# Side-chain swaps in a nanobody against a TusA-related sulfurtransferase

Target, a TusA-related sulfurtransferase from Eubacteriales (possibly a single domain of it): MIQRRMTLDHPIGLHDVRKVVERIKNIGEGEELVIQMSSQDSFRAEGIFSVLDKKDYQWTAKGGHDGNDYYIVARKR

Starting nanobody: QVQLVESGGGLVQPGGSLRLSCAASGFISSIKTVAWFRQAPGKEREGVSWLVLELGSTTYVDSVKDRFTISRHNANNTVYLQMNMLKPEDTAIYYCAASKYLTNSRPEEPYNYWGQGTQVTVSS

Predicted complex (target, then binder):
């Protein structure tokens, strides 16, 4: 499993959803994308879940071990 | 801390219906996602359906889309899988799983709690 990473700067918005759309075009079989953001933005993540679902990606959202970061781990289904 | 108990499995003819139940007890306030998985003989456990509780969103694998419906009944802490138009290929042990994360991922990683499984057999 190959991990690809991206970080979204606080505050996240529609431009970040577009970044995710472009980035996932390069994520294929045997790869996963780790999307890191501020935990303060976790309530704004629904747009990201929506584009992952539309592109048939599975995902898990997790808080970081120190409570400052929020992660979405995505993989092609 | 959380116990899941599946029920409702059985033997059914092709084209028939079953409703599976997943009753949750214990520290259920920690649960963010409930999912159904299945495992046919000689195959790996595969995802079937997911319910992300806070969002109310549902996900289905393509092979069951439009035939299966995941739902929840808040009063009794039970998640259901309504299975319609059943096919022999649906024959499997069905497992309920729960995660403390928002997820629609495969079985290996985010699922903290699993039920014992309930057998569904579809044959003429």
């Amino acid at each position: 499993m190959i991990q690809r990473r991206m970080t979204l700067d606080h505050p996240i918005g529609l431009h970040d959803v577009r970044k995710v759309v472009e980035r996932i075009k390069n994520i294929g079989e045997g790869e996963e994308l780790v999307i890191q953001m501020s935990s303060q933005d976790s309530f704004r993540a629904e747009g990201i879940f929506s584009v992952l679902d539309k592109k048939d990606y599975q995902w898990t959202a997790k808080g970081g071990h120190d409570g400052n970061d929020y992660y979405i781990v995505a993989r092609k289904r | 801390q959380v116990q899941l108990v599946e029920s409702g499995g059985g033997l059914v003819q092709p084209g028939g219906s079953l409703r599976l139940s997943c009753a949750a007890s214990g520290f259920i306030s920690s649960i963010k996602t409930v999912a159904w998985f299945r495992q046919a003989p000689g195959k790996e456990r595969e995802g079937v359906s997911w319910l992300v509780l806070e969002l109310g969103s549902t996900t289905y694998v393509d092979s069951v889309k439009d035939r299966f419906t995941i739902s929840r009944h808040n009063a009794n802490n039970t998640v259901y899988l309504q299975m319609n138009m059943l096919k022999p290929e649906d024959t499997a042990i069905y497992y309920c799983a729960a995660s403390k994360y928002l997820t629609n991922s495969r079985p290996e990683e985010p699922y903290n709690y699993w039920g014992q499984g309930t057998q569904v057999t579809v044959s003429s």

The site ran along a target strand, from Tyr57 to Lys62, and took in the helix residues Glu46, Phe49 and Asp53 as well as the terminal Arg77. The binder met it mostly through CDR3, with CDR2 alongside. Residues are numbered sequentially along each chain, without an antibody numbering scheme. All structures and changes in binding came from computation, and none was measured.

## 1. Tyr101Lys

Swapping Tyr101Lys in CDR3 was predicted to impair binding severely. The tyrosine had packed against target Thr60 and Lys62, whereas the lysine design could not be placed confidently on the target. Bringing a positive charge up to Lys62 probably introduced repulsion.

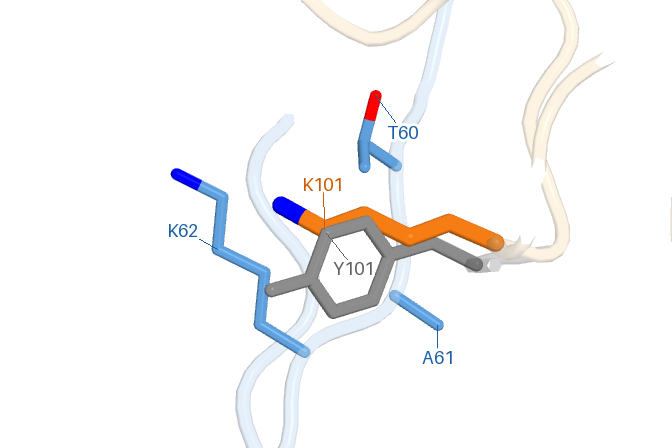
Tyr101Lys near target Thr60, Ala61 and Lys62, with the old side chain in gray, the new one in orange and target residues in blue. Only one of the repeated predictions is pictured each time, with dashes for its possible hydrogen bonds; the text counts only contacts that most of the models share.

## 2. Ser105Gln

With Ser105Gln in CDR3, predicted affinity decreased sharply. The serine had only brushed target Gln58, Trp59 and Thr60, and no reliable complex emerged with glutamine. Such light contact did not explain the loss, although the longer side chain may have lacked room beside the strand.

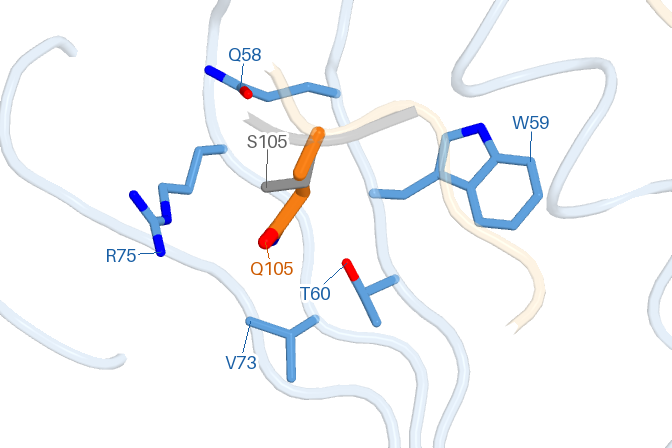
Ser105Gln with target Gln58, Trp59, Thr60, Val73 and Arg75.

## 3. Ser105Gly

Ser105Gly was predicted to diminish binding greatly. Removing the side chain that grazed target Gln58 to Thr60 left the binder's position uncertain. Since both a larger and a smaller residue fared poorly, serine may have helped shape the loop, which glycine would leave more flexible.

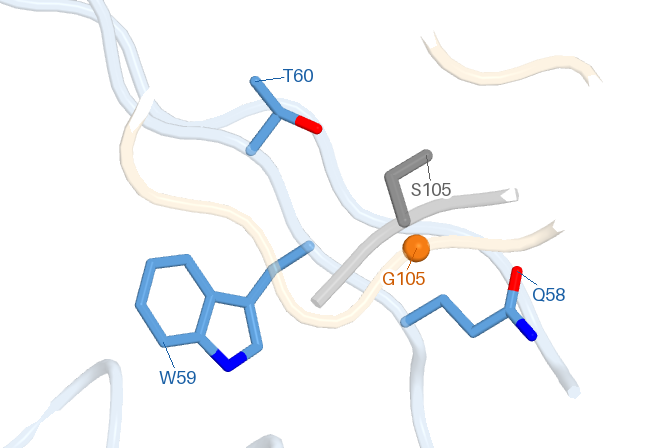
Ser105Gly beside target Gln58, Trp59 and Thr60.

## 4. Tyr101Phe

Tyr101Phe left predicted affinity essentially unchanged. Phenylalanine lay against target Thr60 and Lys62 as tyrosine had, suggesting that the hydroxyl contributed little. With no clear gain, the starting sequence remained the best design so far.

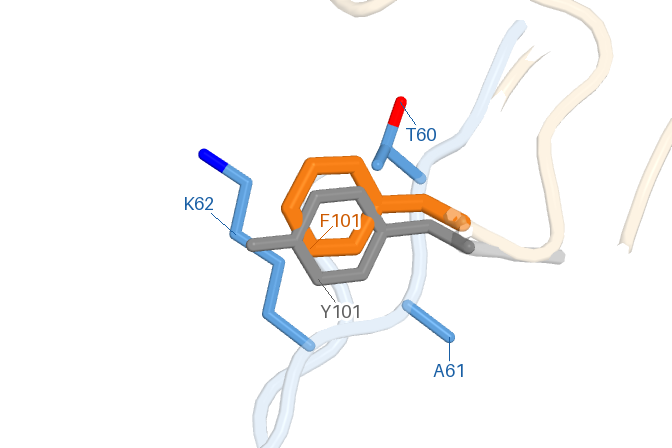
Tyr101Phe against target Thr60, Ala61 and Lys62.

## 5. Asn104Gln

Predicted affinity fell steeply with Asn104Gln in CDR3. The asparagine side chain had hydrogen-bonded to target Asp53, Arg77 and the backbone of Trp59, and had packed on Trp59. Its main chain had also bonded to Arg77 and the Trp59 backbone. The glutamine design had no dependable pose. Glutamine carries the same amide one carbon farther out, which probably put it out of register with these partners.

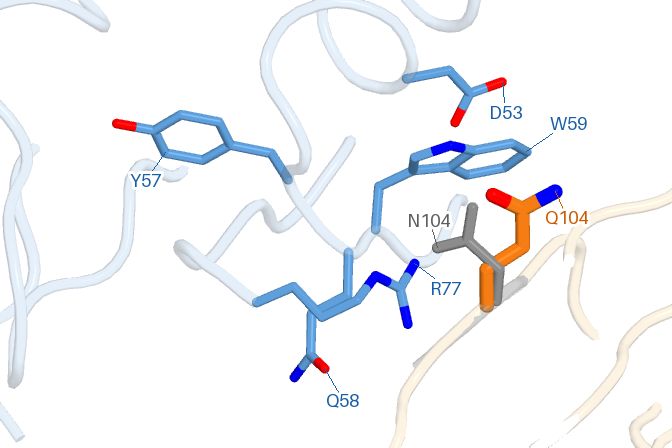
Asn104Gln laid onto the earlier design's pose, with target Asp53, Tyr57, Gln58, Trp59 and Arg77.

## 6. Thr103Phe

The CDR3 swap Thr103Phe was predicted to impair binding heavily. Threonine had packed on target Thr60 and hydrogen-bonded to both that residue and the Trp59 backbone. With phenylalanine, the model found no convincing arrangement. The ring offered no hydroxyl for those bonds and was probably too bulky so close to the strand.

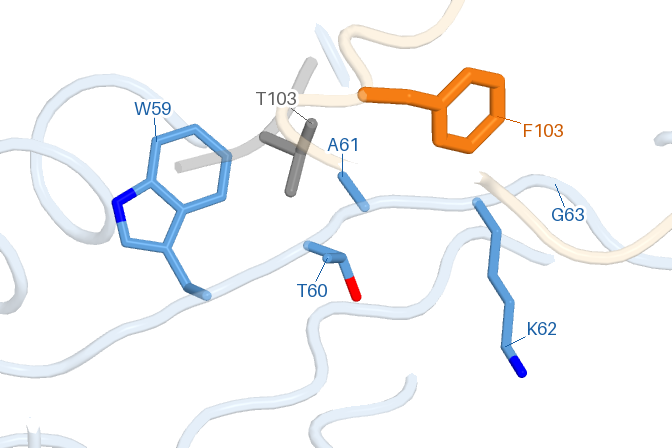
Thr103Phe along target Trp59, Thr60, Ala61, Lys62 and Gly63.

## 7. Leu102Ile

Leu102Ile, also in CDR3, brought a large decrease in predicted affinity. Leucine had rested on target Phe49 and Trp59 while its backbone hydrogen-bonded to that of Ala61. The isoleucine complex was too uncertain to interpret. These side chains are equal in size and both hydrophobic, so shape was the likely problem: isoleucine branches at the beta carbon, right next to the backbone.

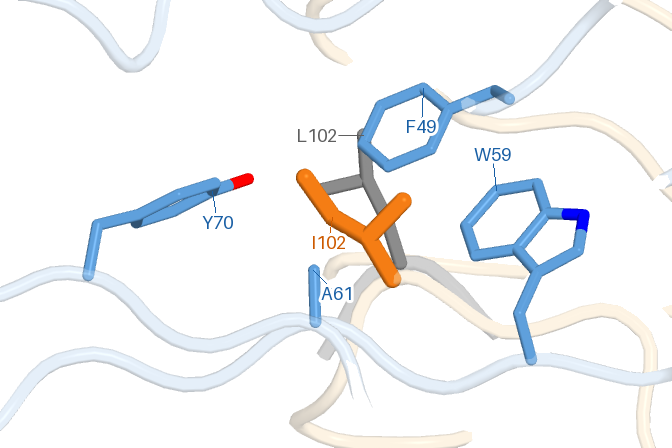
Leu102Ile among target Phe49, Trp59, Ala61 and Tyr70.

## 8. Leu55Asp

In CDR2, Leu55Asp was predicted to diminish binding drastically. The leucine had packed on Glu46 and Phe49 of the target helix, and its replacement gave no trustworthy pose. Aspartate would be a poor partner for the Phe49 ring and would bring negative charge toward Glu46. Either could account for the loss.

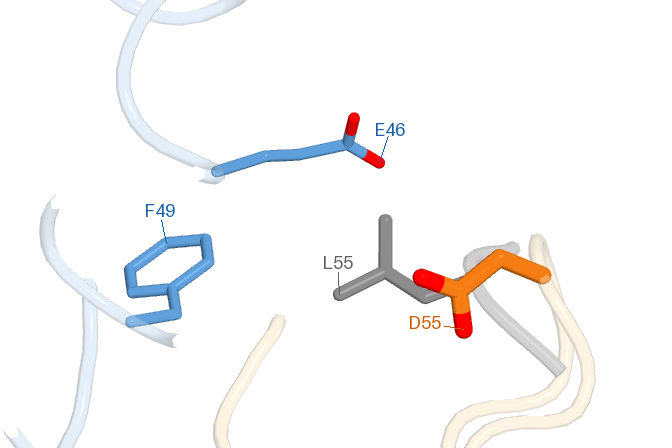
Leu55Asp laid onto the earlier design's pose, beside target Glu46 and Phe49.

## 9. Trp50Tyr

Predicted affinity decreased with Trp50Tyr in CDR2. Both rings made only glancing contact with target Arg77, but the contacts of CDR3 shifted. Binder Arg106 gained a backbone hydrogen bond to target Gln58 and moved away from the like charge of Arg75, while binder Asn104 lost its side-chain bond to target Arg77. The larger tryptophan may have helped hold that pairing in place.

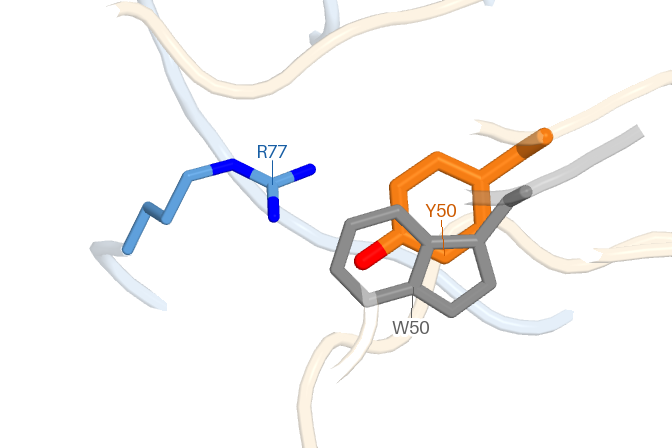
Trp50Tyr next to target Arg77.

## 10. Leu102Arg

Leu102Arg was predicted to impair binding. Arginine kept the backbone bond to target Ala61 and the packing on Trp59, but left Phe49 to lie on Phe43 and hydrogen-bond to the Ser42 backbone. Binder Arg106 again gained its bond to target Gln58. However, binder Leu55 lost contact with target Glu46, and binder Asn104 lost its side-chain bond to target Arg77. The new contacts apparently did not make up for those given up.

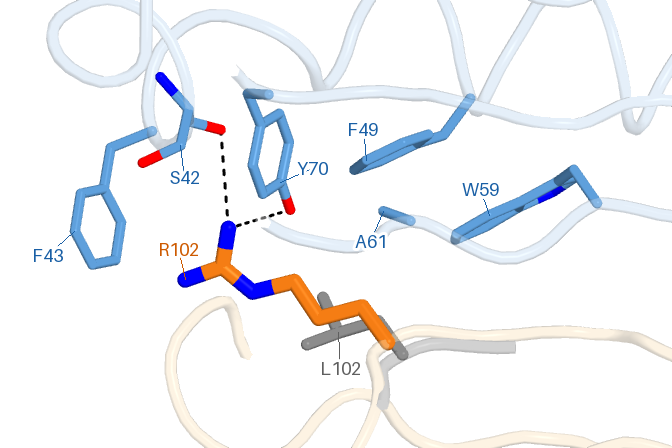
Leu102Arg with target Ser42, Phe43, Phe49, Trp59, Ala61 and Tyr70.

## 11. Pro110Val

With Pro110Val in CDR3, predicted affinity increased. Proline had packed on target Thr60, which valine scarcely reached, so the benefit probably arose elsewhere in the loop. Binder Ser105 gained a hydrogen bond to the target Trp59 backbone. Binder Arg106 formed its backbone bond to target Gln58 and traded proximity to Arg75 for proximity to Arg77.

Removing the proline ring may have let the loop settle along the strand, this time without costing Asn104 its bond to target Arg77. This became the best design so far.

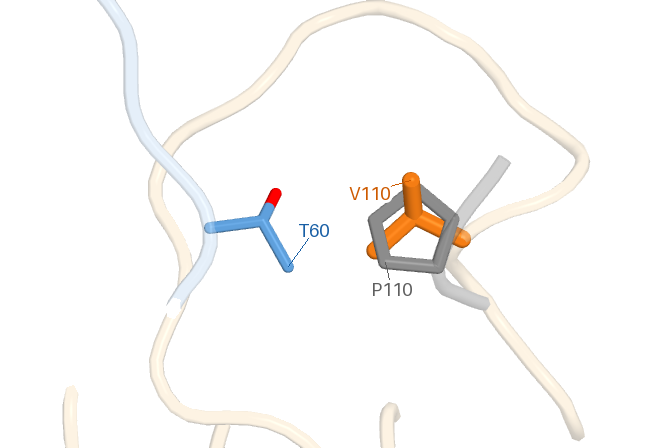
Pro110Val near target Thr60.

## 12. Thr103Ser

Added to the Val110 design, Thr103Ser was predicted to diminish binding sharply. Serine retained the hydroxyl that threonine had used to bond with target Thr60 and the Trp59 backbone, yet no confident complex resulted. The missing methyl group probably mattered for packing on Thr60 or for orienting that hydroxyl.

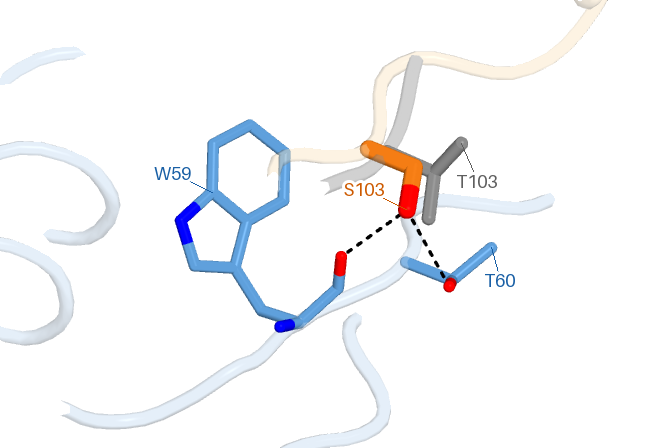
Thr103Ser beside target Trp59 and Thr60.

## 13. Pro107Asn

Pro107Asn in CDR3 was predicted to boost binding. Old and new residues alike only skimmed target Gln58. Nearby, binder Ser105 gained a hydrogen bond to Gln58 but gave up its packing there, along with its bonds to target Thr60 and the Trp59 backbone. These exchanges did not clearly explain the gain, though the loop may have been less strained without proline. Asn107 joined Val110 in the best design so far.

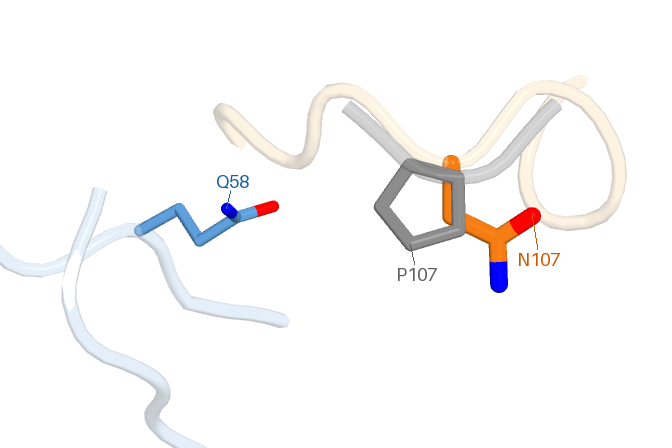
Pro107Asn near target Gln58.

## 14. Asn104Val

Asn104Val caused a steep drop in predicted affinity. Asparagine had linked target Asp53, Trp59 and Arg77, and with valine the binder had no well-defined position. Valine is similar in size but has no side-chain donor or acceptor, so it probably left those polar groups unsatisfied.

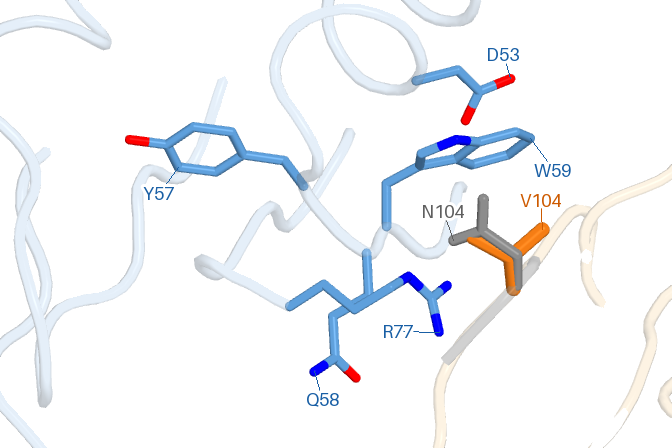
Asn104Val laid onto the earlier design's pose, with target Asp53, Tyr57, Gln58, Trp59 and Arg77.

## 15. Leu102Val

Leu102Val was predicted to impair binding greatly. Valine still touched target Phe49 and Trp59 and kept the backbone bond to Ala61, but binder Asn104 lost its side-chain bond to target Arg77. The size of the loss was hard to explain from these contacts alone. Valine shares isoleucine's beta branch, which the less damaging arginine lacks, so branching beside the backbone may have disturbed the loop's fit.

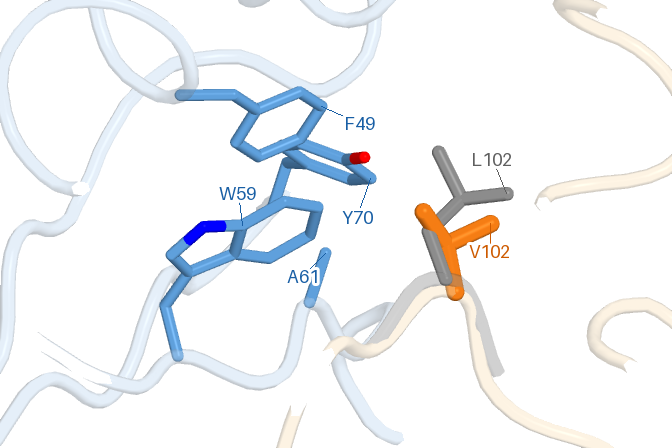
Leu102Val among target Phe49, Trp59, Ala61 and Tyr70.

## 16. Arg106Ser

Predicted affinity increased with Arg106Ser in CDR3. The arginine had packed against target Arg77, placing like charges close together. Serine gave up that contact and kept the backbone hydrogen bond to target Gln58. Relief from repulsion probably outweighed the lost packing. The best design so far now carried Ser106, Asn107 and Val110.

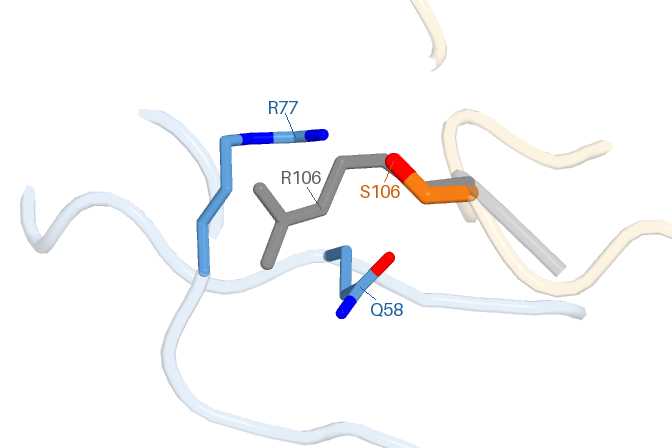
Arg106Ser with target Gln58 and Arg77.

## 17. Asn104His

For Asn104His, the predicted decrease in affinity was large. The histidine design could not be modelled confidently, so asparagine's bonds to target Asp53, Trp59 and Arg77 had no clear counterpart. Histidine can donate and accept hydrogen bonds, but its ring probably could not match the compact amide's geometry. Together with glutamine and valine, it suggested that this spot needed both the right polar groups and the right reach.

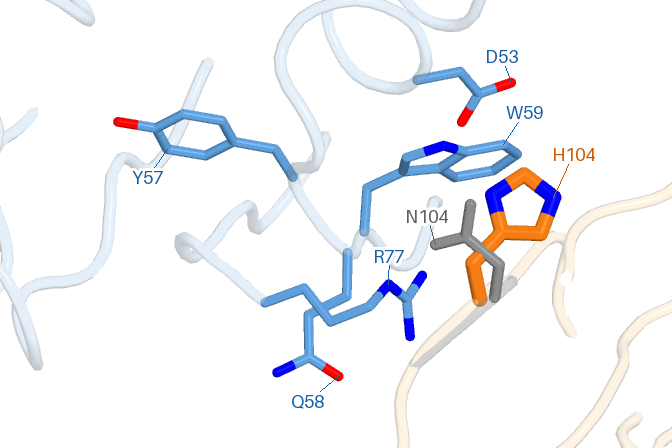
Asn104His laid onto the earlier design's pose, with target Asp53, Tyr57, Gln58, Trp59 and Arg77.

## 18. Tyr101Asp

Tyr101Asp was predicted to leave binding about the same. Aspartate still packed on target Thr60, and a salt bridge to Lys62 replaced the ring's packing there. The two ways of meeting Lys62 seemed roughly equivalent, which also supported charge repulsion as the trouble with lysine at this position. Tyr101 was retained.

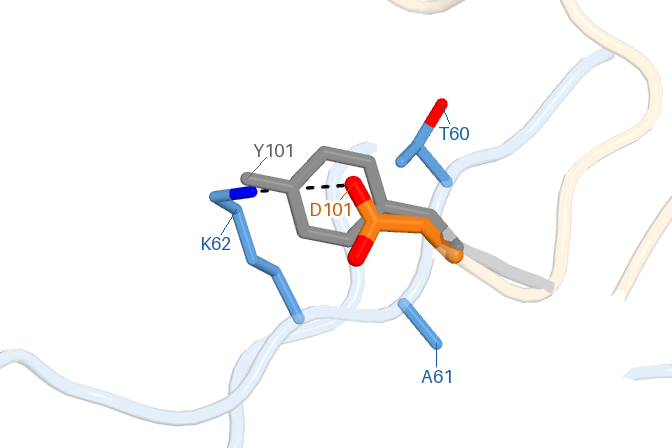
Tyr101Asp against target Thr60, Ala61 and Lys62.

## The final design

The best design overall was design 16, carrying Arg106Ser + Pro107Asn + Pro110Val.

Final sequence: QVQLVESGGGLVQPGGSLRLSCAASGFISSIKTVAWFRQAPGKEREGVSWLVLELGSTTYVDSVKDRFTISRHNANNTVYLQMNMLKPEDTAIYYCAASKYLTNSSNEEVYNYWGQGTQVTVSS

Its predicted affinity was far higher than that of the starting nanobody, and its interface was modelled with confidence. Binder residues 101 to 104 and Leu55 kept their original contacts, while Ser105 and the Ser106 backbone hydrogen-bonded to target Gln58. Binder Trp50 now packed on target Arg77. The binder's framework Asp62 lay near the like-charged target Asp56, a pairing that no swap tested.

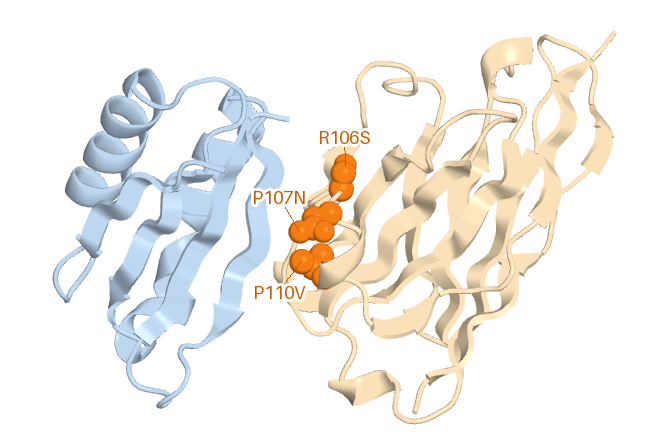
The whole final complex, with the target in pale blue, the binder in pale orange and the side chains that differ from the start as orange spheres.

## What this target wants from a binder

The predictions favored a CDR3 running along the target strand from Gln58 to Lys62, with binder positions 102 to 104 carrying the core of the interface. Position 102 did best with leucine against target Phe49 and Trp59, ahead of beta-branched residues or arginine. Position 103 appeared to need both the hydroxyl and the methyl of threonine beside target Thr60. At 104, only asparagine, among the residues tried, supported the modelled network with target Asp53, Trp59 and Arg77.

Around that core, the predictions favored serine at binder position 105, hydrophobic leucine over aspartate at 55, and tryptophan over tyrosine at 50. Position 101 accepted either an aromatic ring or aspartate. They argued against positive charge at 101, facing target Lys62, and at 106, facing target Arg77, where a small neutral serine did better. The predicted gains came from the margin of the interface, by removing that arginine and replacing the prolines at 107 and 110 with asparagine and valine while leaving the core intact.